Client: The target is a STAS domain-containing protein from Amycolatopsis: MTEDQWLPLSGSVVETIIQLHVRKEPGATVVSVEGEVDLLTAPRLAAVLTEQADGPAGLLVADLSTVDFFGAAGLEALAQAQRRAVRAGVSFRLVAGPQVRRLLSLLQSEQPLHVYESLAEAIG

The starting nanobody, numbered sequentially along its chain, is: QVQLQESGGGLVQPGGSLRLSCAASGSISSFLAMGWYRQPPGKQREWVATIFRSGDTMYADSVKGRFAISRDNAKNTVYLQMNDLKPEDTAVYYCNAFNLLTDSWGQGTQVTVSS

The predicted pose of the binder on its target:
């Protein structure tokens, strides 16, 4: 178990907790997200996803099934990751529960996000 | 441990411009992202802009079209060009750098937009 992606913000900022775990599977990279994705943390999610989209695997999976909160800023992070994956020729798939799926239904996109109910289904 | 130092803040009238700099004590090429946050008087810190290692950028809605983030890897420096400044842009601006292991913050630079 790794918690090296979590660090408190310095100064008088209220602590925002997000944990991002990168795991290499055969033919896929999985980024698992725990905690809250909001205005403060969404750039971190986007940064990890865009970095992994440049990696050698042909499939990138964002596993959002265990997030505590996922706000509209998270949608922009996913859109950023999708744009990068398309440019890199990498398939981008999501694992998401009902809350995130409802938010995704509000997106208008020429590049649809491929959403699955479980990690096993997303990896194939 | 990379240290970040902001500069370029100051007092400016509404509609004016400022360019903030964030100088790093070492190479910035290893960070996944660098960016700017701000803390307005009496409010919590809020995100402003991010530049990713890829060169892609992302902005908070409140600053889109007015602010531009950029970087110079040779100088280990990230910039925030702030145009069309408004009183609500008044804040302490903090530079941030992030990778898988670390989340580094600068000490902040004051920007005040007032008549």
């Amino acid at each position: 178990m790794t918690e090296d992606q979590w660090l408190p913000l310095s100064g008088s900022v209220v602590e925002t907790i997000i944990q991002l775990h990168v795991r290499k599977e055969p033919g896929a990279t999985v980024v698992s997200v725990e905690g809250e994705v909001d205005l403060l943390t969404a750039p971190r999610l986007a940064a990890v996803l865009t970095e992994q989209a440049d990696g050698p695997a042909g499939l990138l999976v964002a596993d959002l099934s265990t997030v505590d909160f996922f706000g509209a800023a998270g949608l922009e992070a996913l859109a950023q990751a999708q744009r990068r994956a398309v440019r890199a020729g990498v398939s981008f798939r999501l694992v998401a529960g009902p809350q995130v799926r409802r938010l995704l239904s509000l997106l208008q996109s020429e590049q649809p996000l491929h959403v699955y109910e479980s990690l096993a289904e997303a990896i194939g | 441990q990379v240290q970040l130092q902001e500069s370029g803040g100051g007092l400016v009238q509404p509609g004016g411009s400022l360019r903030l700099s964030c100088a790093a004590s070492g190479s910035i090429s290893s960070f996944l992202a660098m960016g700017w946050y701000r803390q307005p008087p009496g409010k919590q810190r809020e995100w402003v802009a991010t530049i990713f290692r890829s060169g892609d950028t992302m902005y908070a809605d409140s600053v889109k079209g007015r602010f531009a983030i950029s970087r110079d890897n040779a100088k280990n420096t990230v910039y925030l060009q702030m145009n069309d400044l408004k009183p609500e842009d008044t804040a302490v601006y903090y530079c941030n750098a992030f990778n898988l292991l670390t989340d580094s913050w600068g000490q902040g630079t004051q920007v005040t937009v007032s008549s």

Consultant: All structures and outcomes here are computed predictions, not measurements.

Client: The binder's Ala33, in CDR1, grazes target Ala47. Does glycine in its place hurt binding?

Consultant: Yes, it is predicted to hurt, and no reliable pose emerges. So light a contact hardly explains that, though glycine may loosen the loop.

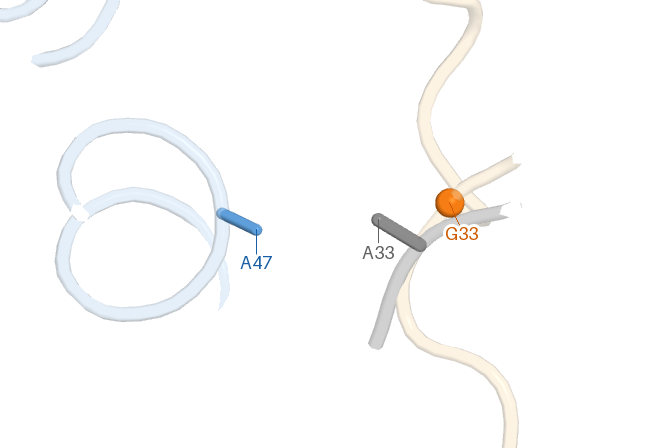
Glycine in place of Ala33 near target Ala47, with the old side chain gray, the new orange and target residues blue. Dashes in these pictures mark polar contacts in a single prediction; the discussion ignores those that don't recur across predictions.

Client: Phe52, in the binder's CDR2, rests against target Ala46, Ala47 and Gln80. Can tyrosine in its place be regarded as beneficial?

Consultant: No, it is predicted to be detrimental. Tyrosine keeps those contacts, but the pose moves and binder Met58 leaves target Pro43 and Ala46. The added hydroxyl may fit poorly on this largely nonpolar patch.

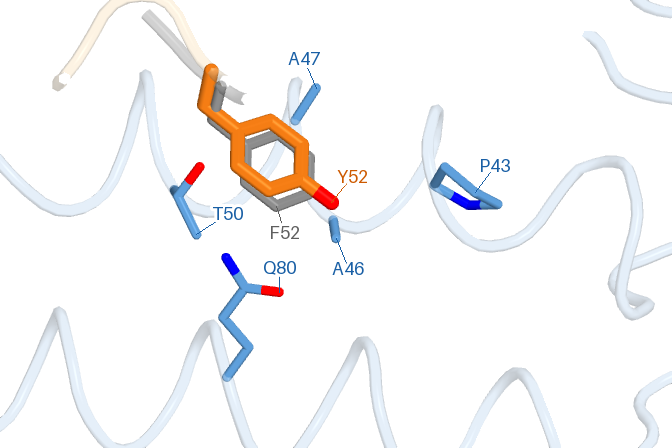
Tyrosine in place of Phe52, with target Ala46, Ala47 and Gln80.

Client: Binder Arg53, in CDR2, forms a salt bridge with target Glu51. How does isoleucine in its place alter the interaction?

Consultant: The predicted interaction is diminished, with no dependable pose. Isoleucine cannot pair with the carboxylate, which probably matters.

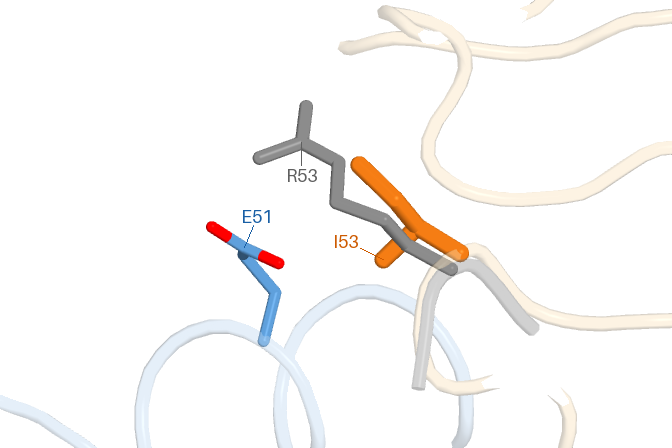
Isoleucine in place of Arg53, with target Glu51.

Client: Take phenylalanine in place of Arg53, with isoleucine in place of CDR3's Leu101, which has no lasting target contact. Is binding lower or higher?

Consultant: Much lower, by prediction, and the pose is uncertain. Losing the salt bridge is a plausible cause, but the two replacements are not separated.

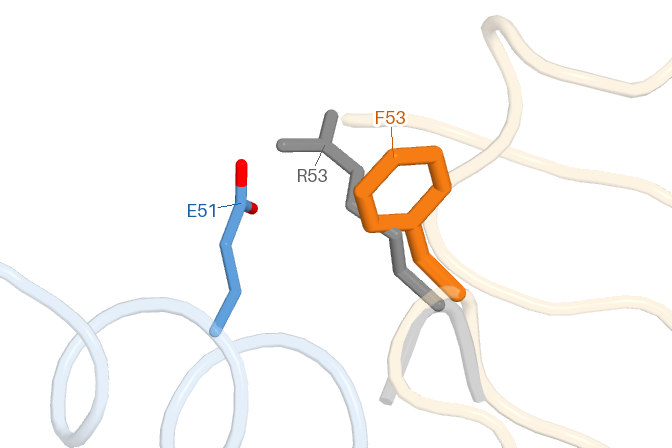
Phenylalanine in place of Arg53, with target Glu51.

Client: Does isoleucine in place of both Phe52, on its alanine patch, and the unengaged Leu101 hurt binding?

Consultant: No, predicted binding is essentially unchanged. Ile52 meets target Ala47 and Thr50, Ile101 stays unengaged, and binder Phe98 loses target Ala47. A bulky aliphatic group may be able to stand in for the ring, but the starting design remains the running best.

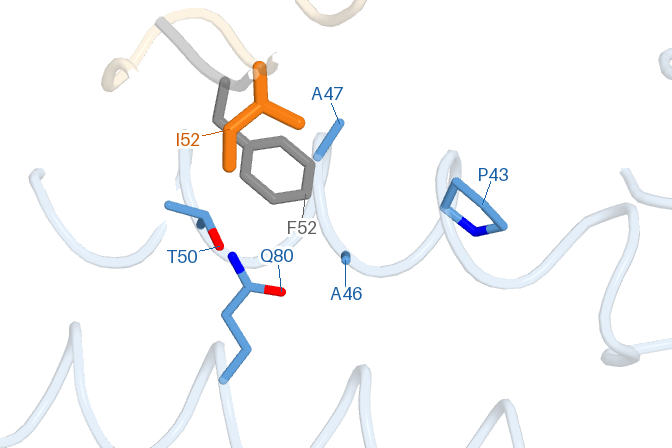
Isoleucine in place of Phe52, with target Ala46, Ala47, Thr50 and Gln80.

Client: Neither Asn99 nor Leu101 in CDR3 holds the target steadily. Are glycine in place of Asn99 and proline in place of Leu101 beneficial?

Consultant: No, the pair is predicted to be inconsequential and is dropped. The pose moves, but neither new residue finds a stable partner.

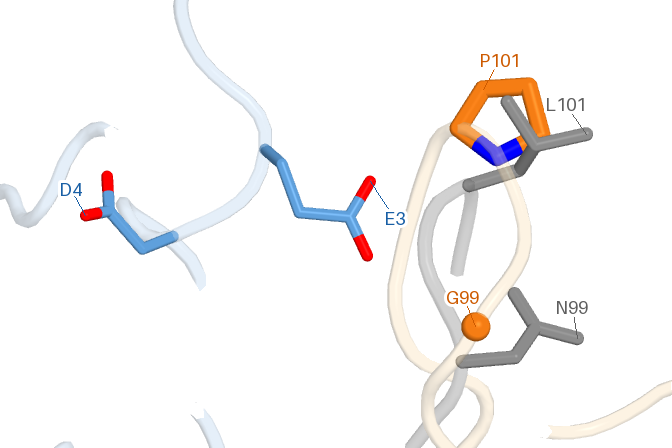
Glycine in place of Asn99 and proline in place of Leu101, with target Glu3 and Asp4.

Client: Leu32, in CDR1, lies against target Val48 and Glu51, and Arg53 pairs with that glutamate. How does lysine in place of both alter the interaction?

Consultant: It is greatly diminished in the prediction, with no trustworthy pose. Lysine may suit the valine poorly at 32 or miss arginine's geometry at 53. Either way, positive charge near target Glu51 does not seem sufficient.

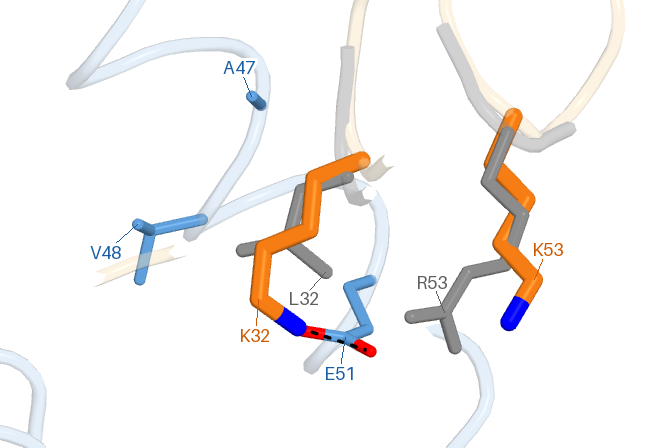
Lysine in place of Leu32 and Arg53, with target Ala47, Val48 and Glu51.

Client: Is binding lower or higher with only proline in place of the unengaged Leu101?

Consultant: Higher, as modelled, making this the running best. Pro101 just brushes target Glu15, while binder Leu100 now rests on target Val48. Proline may shape the loop to present its neighbor, a benefit that Gly99 apparently cancelled earlier.

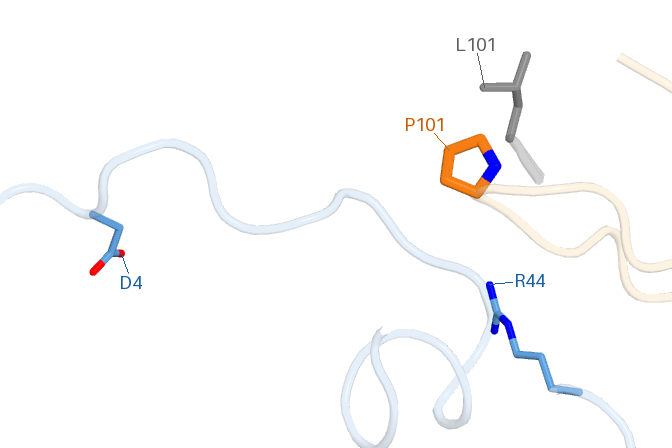
Proline in place of Leu101, with target Asp4 and Arg44.

Client: Does valine in place of Phe52, which covers target Ala46, Ala47 and Gln80, hurt binding?

Consultant: Yes, it is predicted to hurt badly. Valine reaches only target Ala47, and binder Met58 loses target Glu76. It is probably too small to cover the patch.

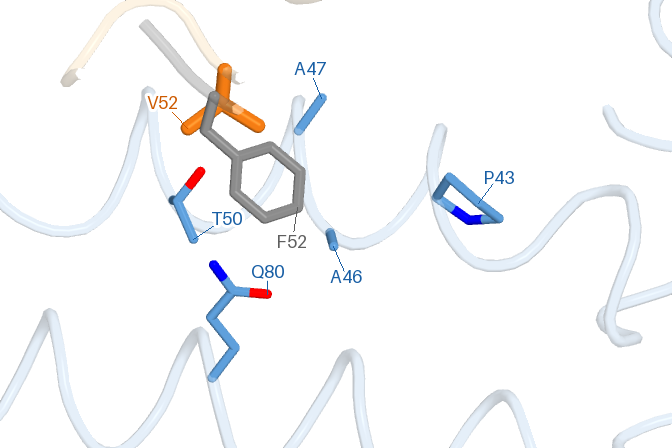
Valine in place of Phe52, with target Ala46, Ala47 and Gln80.

Client: The binder's Thr50, in CDR2, skims target Pro43. Can serine in its place be regarded as beneficial?

Consultant: Yes, it is predicted to be beneficial and joins Pro101 in the running best. Serine makes the same faint contact, while binder Tyr94 gains target Pro8 and binder Leu100 gains target Leu20. The local contact does not explain this, though less bulk may let the binder settle.

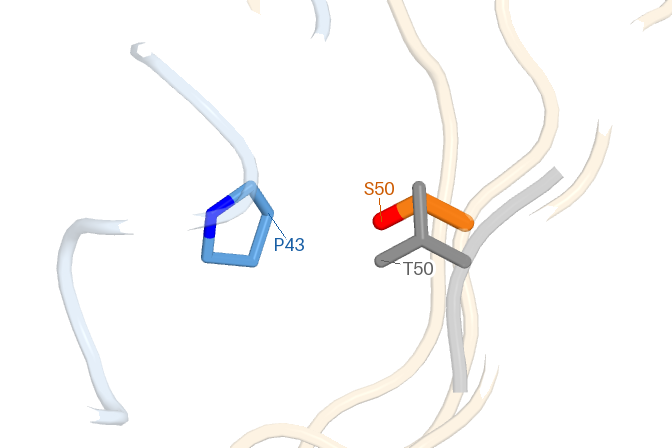
Serine in place of binder Thr50, with target Pro43.

Client: Phe52 now covers target Ala46, Ala47, Thr50 and Gln80, and CDR3's Phe98 lies on target Arg44, Ala47 and Val48. How does serine in place of both alter the interaction?

Consultant: The computed interaction is sharply diminished, and no credible pose remains. Small polar groups presumably cannot replace two rings covering this helix, though each one's share is unknown.

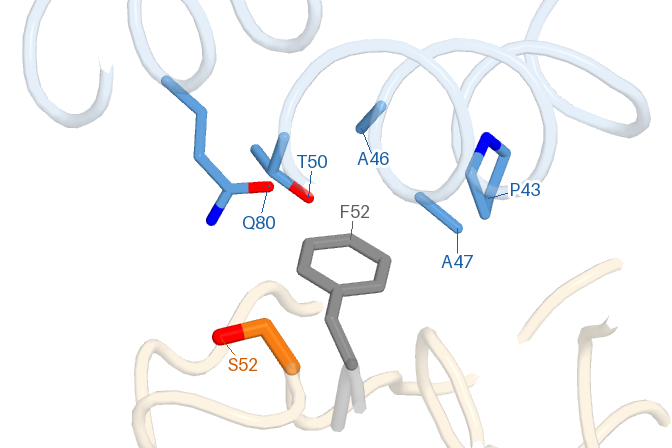
Serine in place of Phe52, with target Ala46, Ala47, Thr50 and Gln80.

Client: Ala33 still grazes target Ala47. On the running best, is binding lower or higher with glycine in its place?

Consultant: Neither; it is predicted to be essentially the same, so alanine stays. Gly33 has no stable contact. Binder Ser54 gains target Arg84, while binder Phe52 loses target Gln80 and binder Leu100 loses target Leu20 and Val48. Glycine's cost seems to depend on the surrounding sequence.

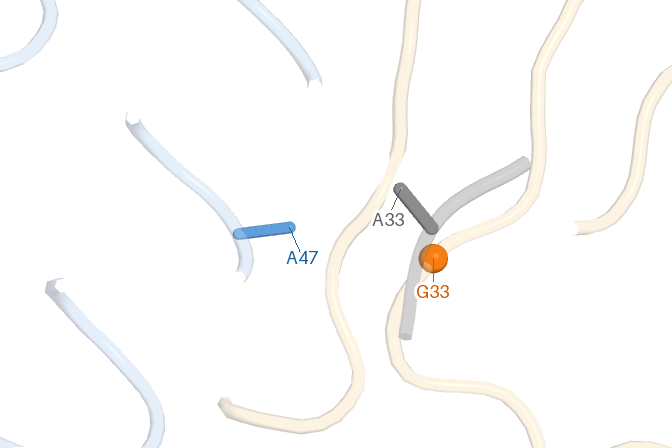
Glycine in place of Ala33, with target Ala47.

Client: Pro101 now makes a backbone hydrogen bond to target Arg44. Does asparagine in its place, together with glycine in place of Ala33, hurt binding?

Consultant: No, it is predicted to help, and both enter the running best. Asn101 lies against target Gln19 and hydrogen bonds to the backbone of target Leu20. Binder Leu32 gains target Ala47 and Val48, and binder Leu100 gains target Val22, though binder Phe52, Tyr94 and Phe98 give up some packing. Since glycine alone changed little, the likely driver is asparagine's bond to the target strand.

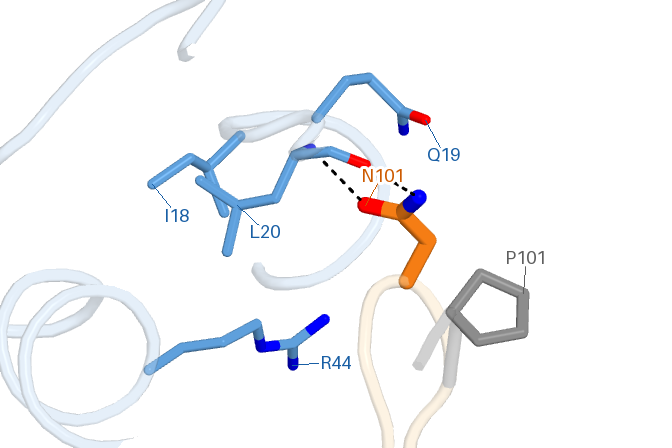
Asparagine in place of Pro101, with target Gln19, Leu20 and Arg44.

Client: Arg53 pairs with target Glu51, while CDR3's Leu100 nestles against target Leu20, Val22 and Val48 and bonds through its backbone to target Arg44. Are methionine in place of Arg53 and glutamine in place of Leu100 beneficial?

Consultant: No, together they are predicted to be detrimental. Met53 has no lasting partner. Gln100 keeps target Leu20 and Arg44 and adds a hydrogen bond to the former's backbone, but loses both valines. That bond probably cannot repay the lost salt bridge and nonpolar packing.

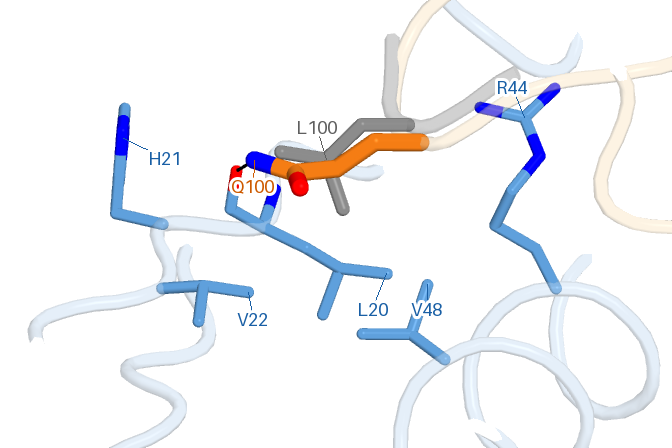
Glutamine in place of Leu100, with target Leu20, Val22, Arg44 and Val48.

Client: Asn101 touches target Gln19 and bonds to target Leu20's backbone. How does leucine in its place alter the interaction?

Consultant: The modelled interaction is greatly diminished, without a reliable pose. Leucine's side chain cannot hydrogen bond. The starting design tolerated it, so the dependence on asparagine may arise with the other replacements, perhaps Gly33.

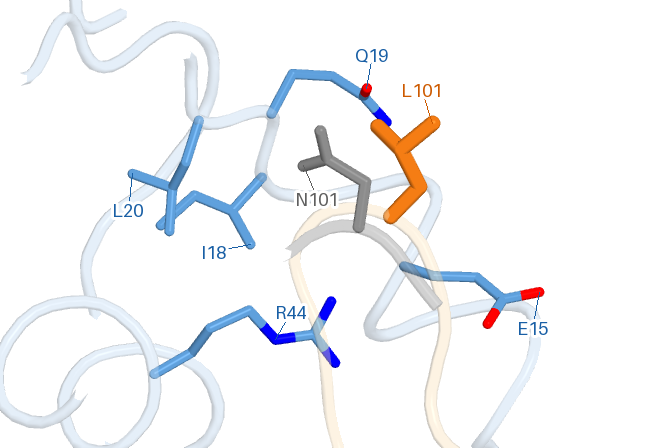
Leucine in place of Asn101, laid onto the earlier design's pose, with target Gln19 and Leu20.

Client: In CDR2, Ser54 brushes target Thr50 and Arg84, and Thr57 makes a backbone hydrogen bond to target Gln80. Is binding lower or higher with asparagine in place of both?

Consultant: Higher, by prediction, and both are carried into the running best. Asn54 hydrogen bonds to target Thr50 and leans on target Arg84, while Asn57 keeps the backbone bond. Binder Asp103 gains a bond to target Glu15's backbone, and binder Asp56 loses its salt bridge with target Arg87. The longer reach at 54 may help, but neither replacement is tried alone.

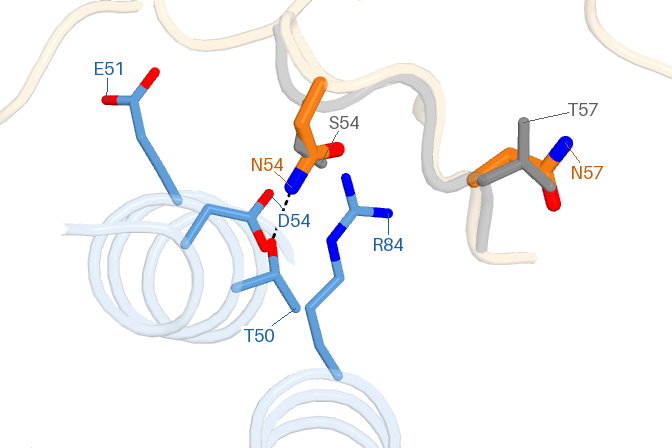
Asparagine in place of Ser54 and Thr57, with target Thr50 and Arg84.

Client: Does tyrosine in place of binder Ser50, which skims target Pro43, hurt binding?

Consultant: Yes, it is predicted to hurt. Tyrosine sits on target Pro43 and hydrogen bonds to target Arg44, and other bonds appear elsewhere. However, binder Leu32 loses target Ala47 and Val48, and binder Phe52 loses target Pro43. The ring probably displaces more useful packing.

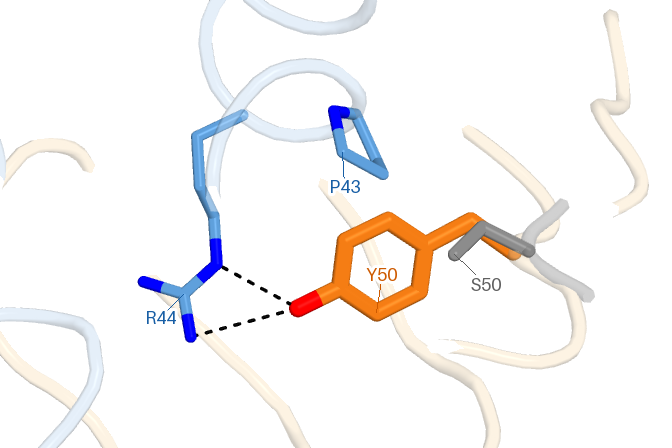
Tyrosine in place of Ser50, with target Pro43 and Arg44.

Client: Asp103, in CDR3, forms a salt bridge with target Arg44 and backbone hydrogen bonds with target Glu15, whose like charge is close by. Can arginine in its place be regarded as beneficial?

Consultant: No, it is predicted to be severely detrimental, leaving no convincing pose. Arginine might suit the glutamate, but it probably turns the attraction to target Arg44 into repulsion.

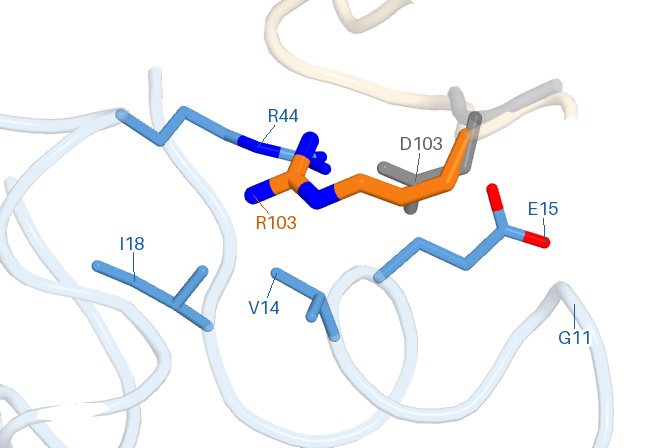
Arginine in place of Asp103, laid onto the earlier design's pose, with target Glu15 and Arg44.

Client: Which design is best overall?

Consultant: The one carrying Gly33, Ser50, Asn54, Asn57 and Asn101. It is predicted to bind far better than the start, with a confidently modelled interface: QVQLQESGGGLVQPGGSLRLSCAASGSISSFLGMGWYRQPPGKQREWVASIFRNGDNMYADSVKGRFAISRDNAKNTVYLQMNDLKPEDTAVYYCNAFNLNTDSWGQGTQVTVSS

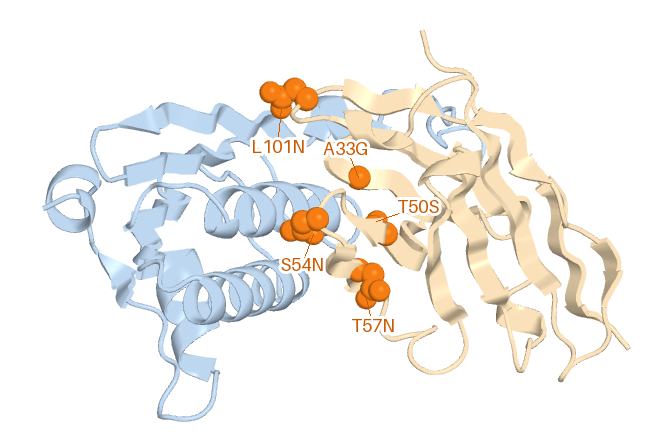
The final complex, with the target pale blue, the binder pale orange and side chains that differ from the start as orange spheres.

Client: What does this target want from a binder?

Consultant: The predictions favor nonpolar cover for the target helix from Pro43 to Val48, supplied by binder Leu32, Trp47, Phe52, Met58 and Phe98, with Leu100 reaching target Leu20, Val22 and Val48. Around that core they favor two charge pairs: binder Arg53 with target Glu51, and binder Asp103 with target Arg44. They also favor a small residue at binder position 50, asparagine at 101 to bond to the target strand, and asparagines at 54 and 57, judged as a pair.

They disfavor valine or tyrosine at binder position 52, a large ring at 50, loss of arginine at 53 and charge reversal at 103. Glycine at 33 appears acceptable only in some sequences, and added hydrogen bonds do not seem worth the loss of central packing.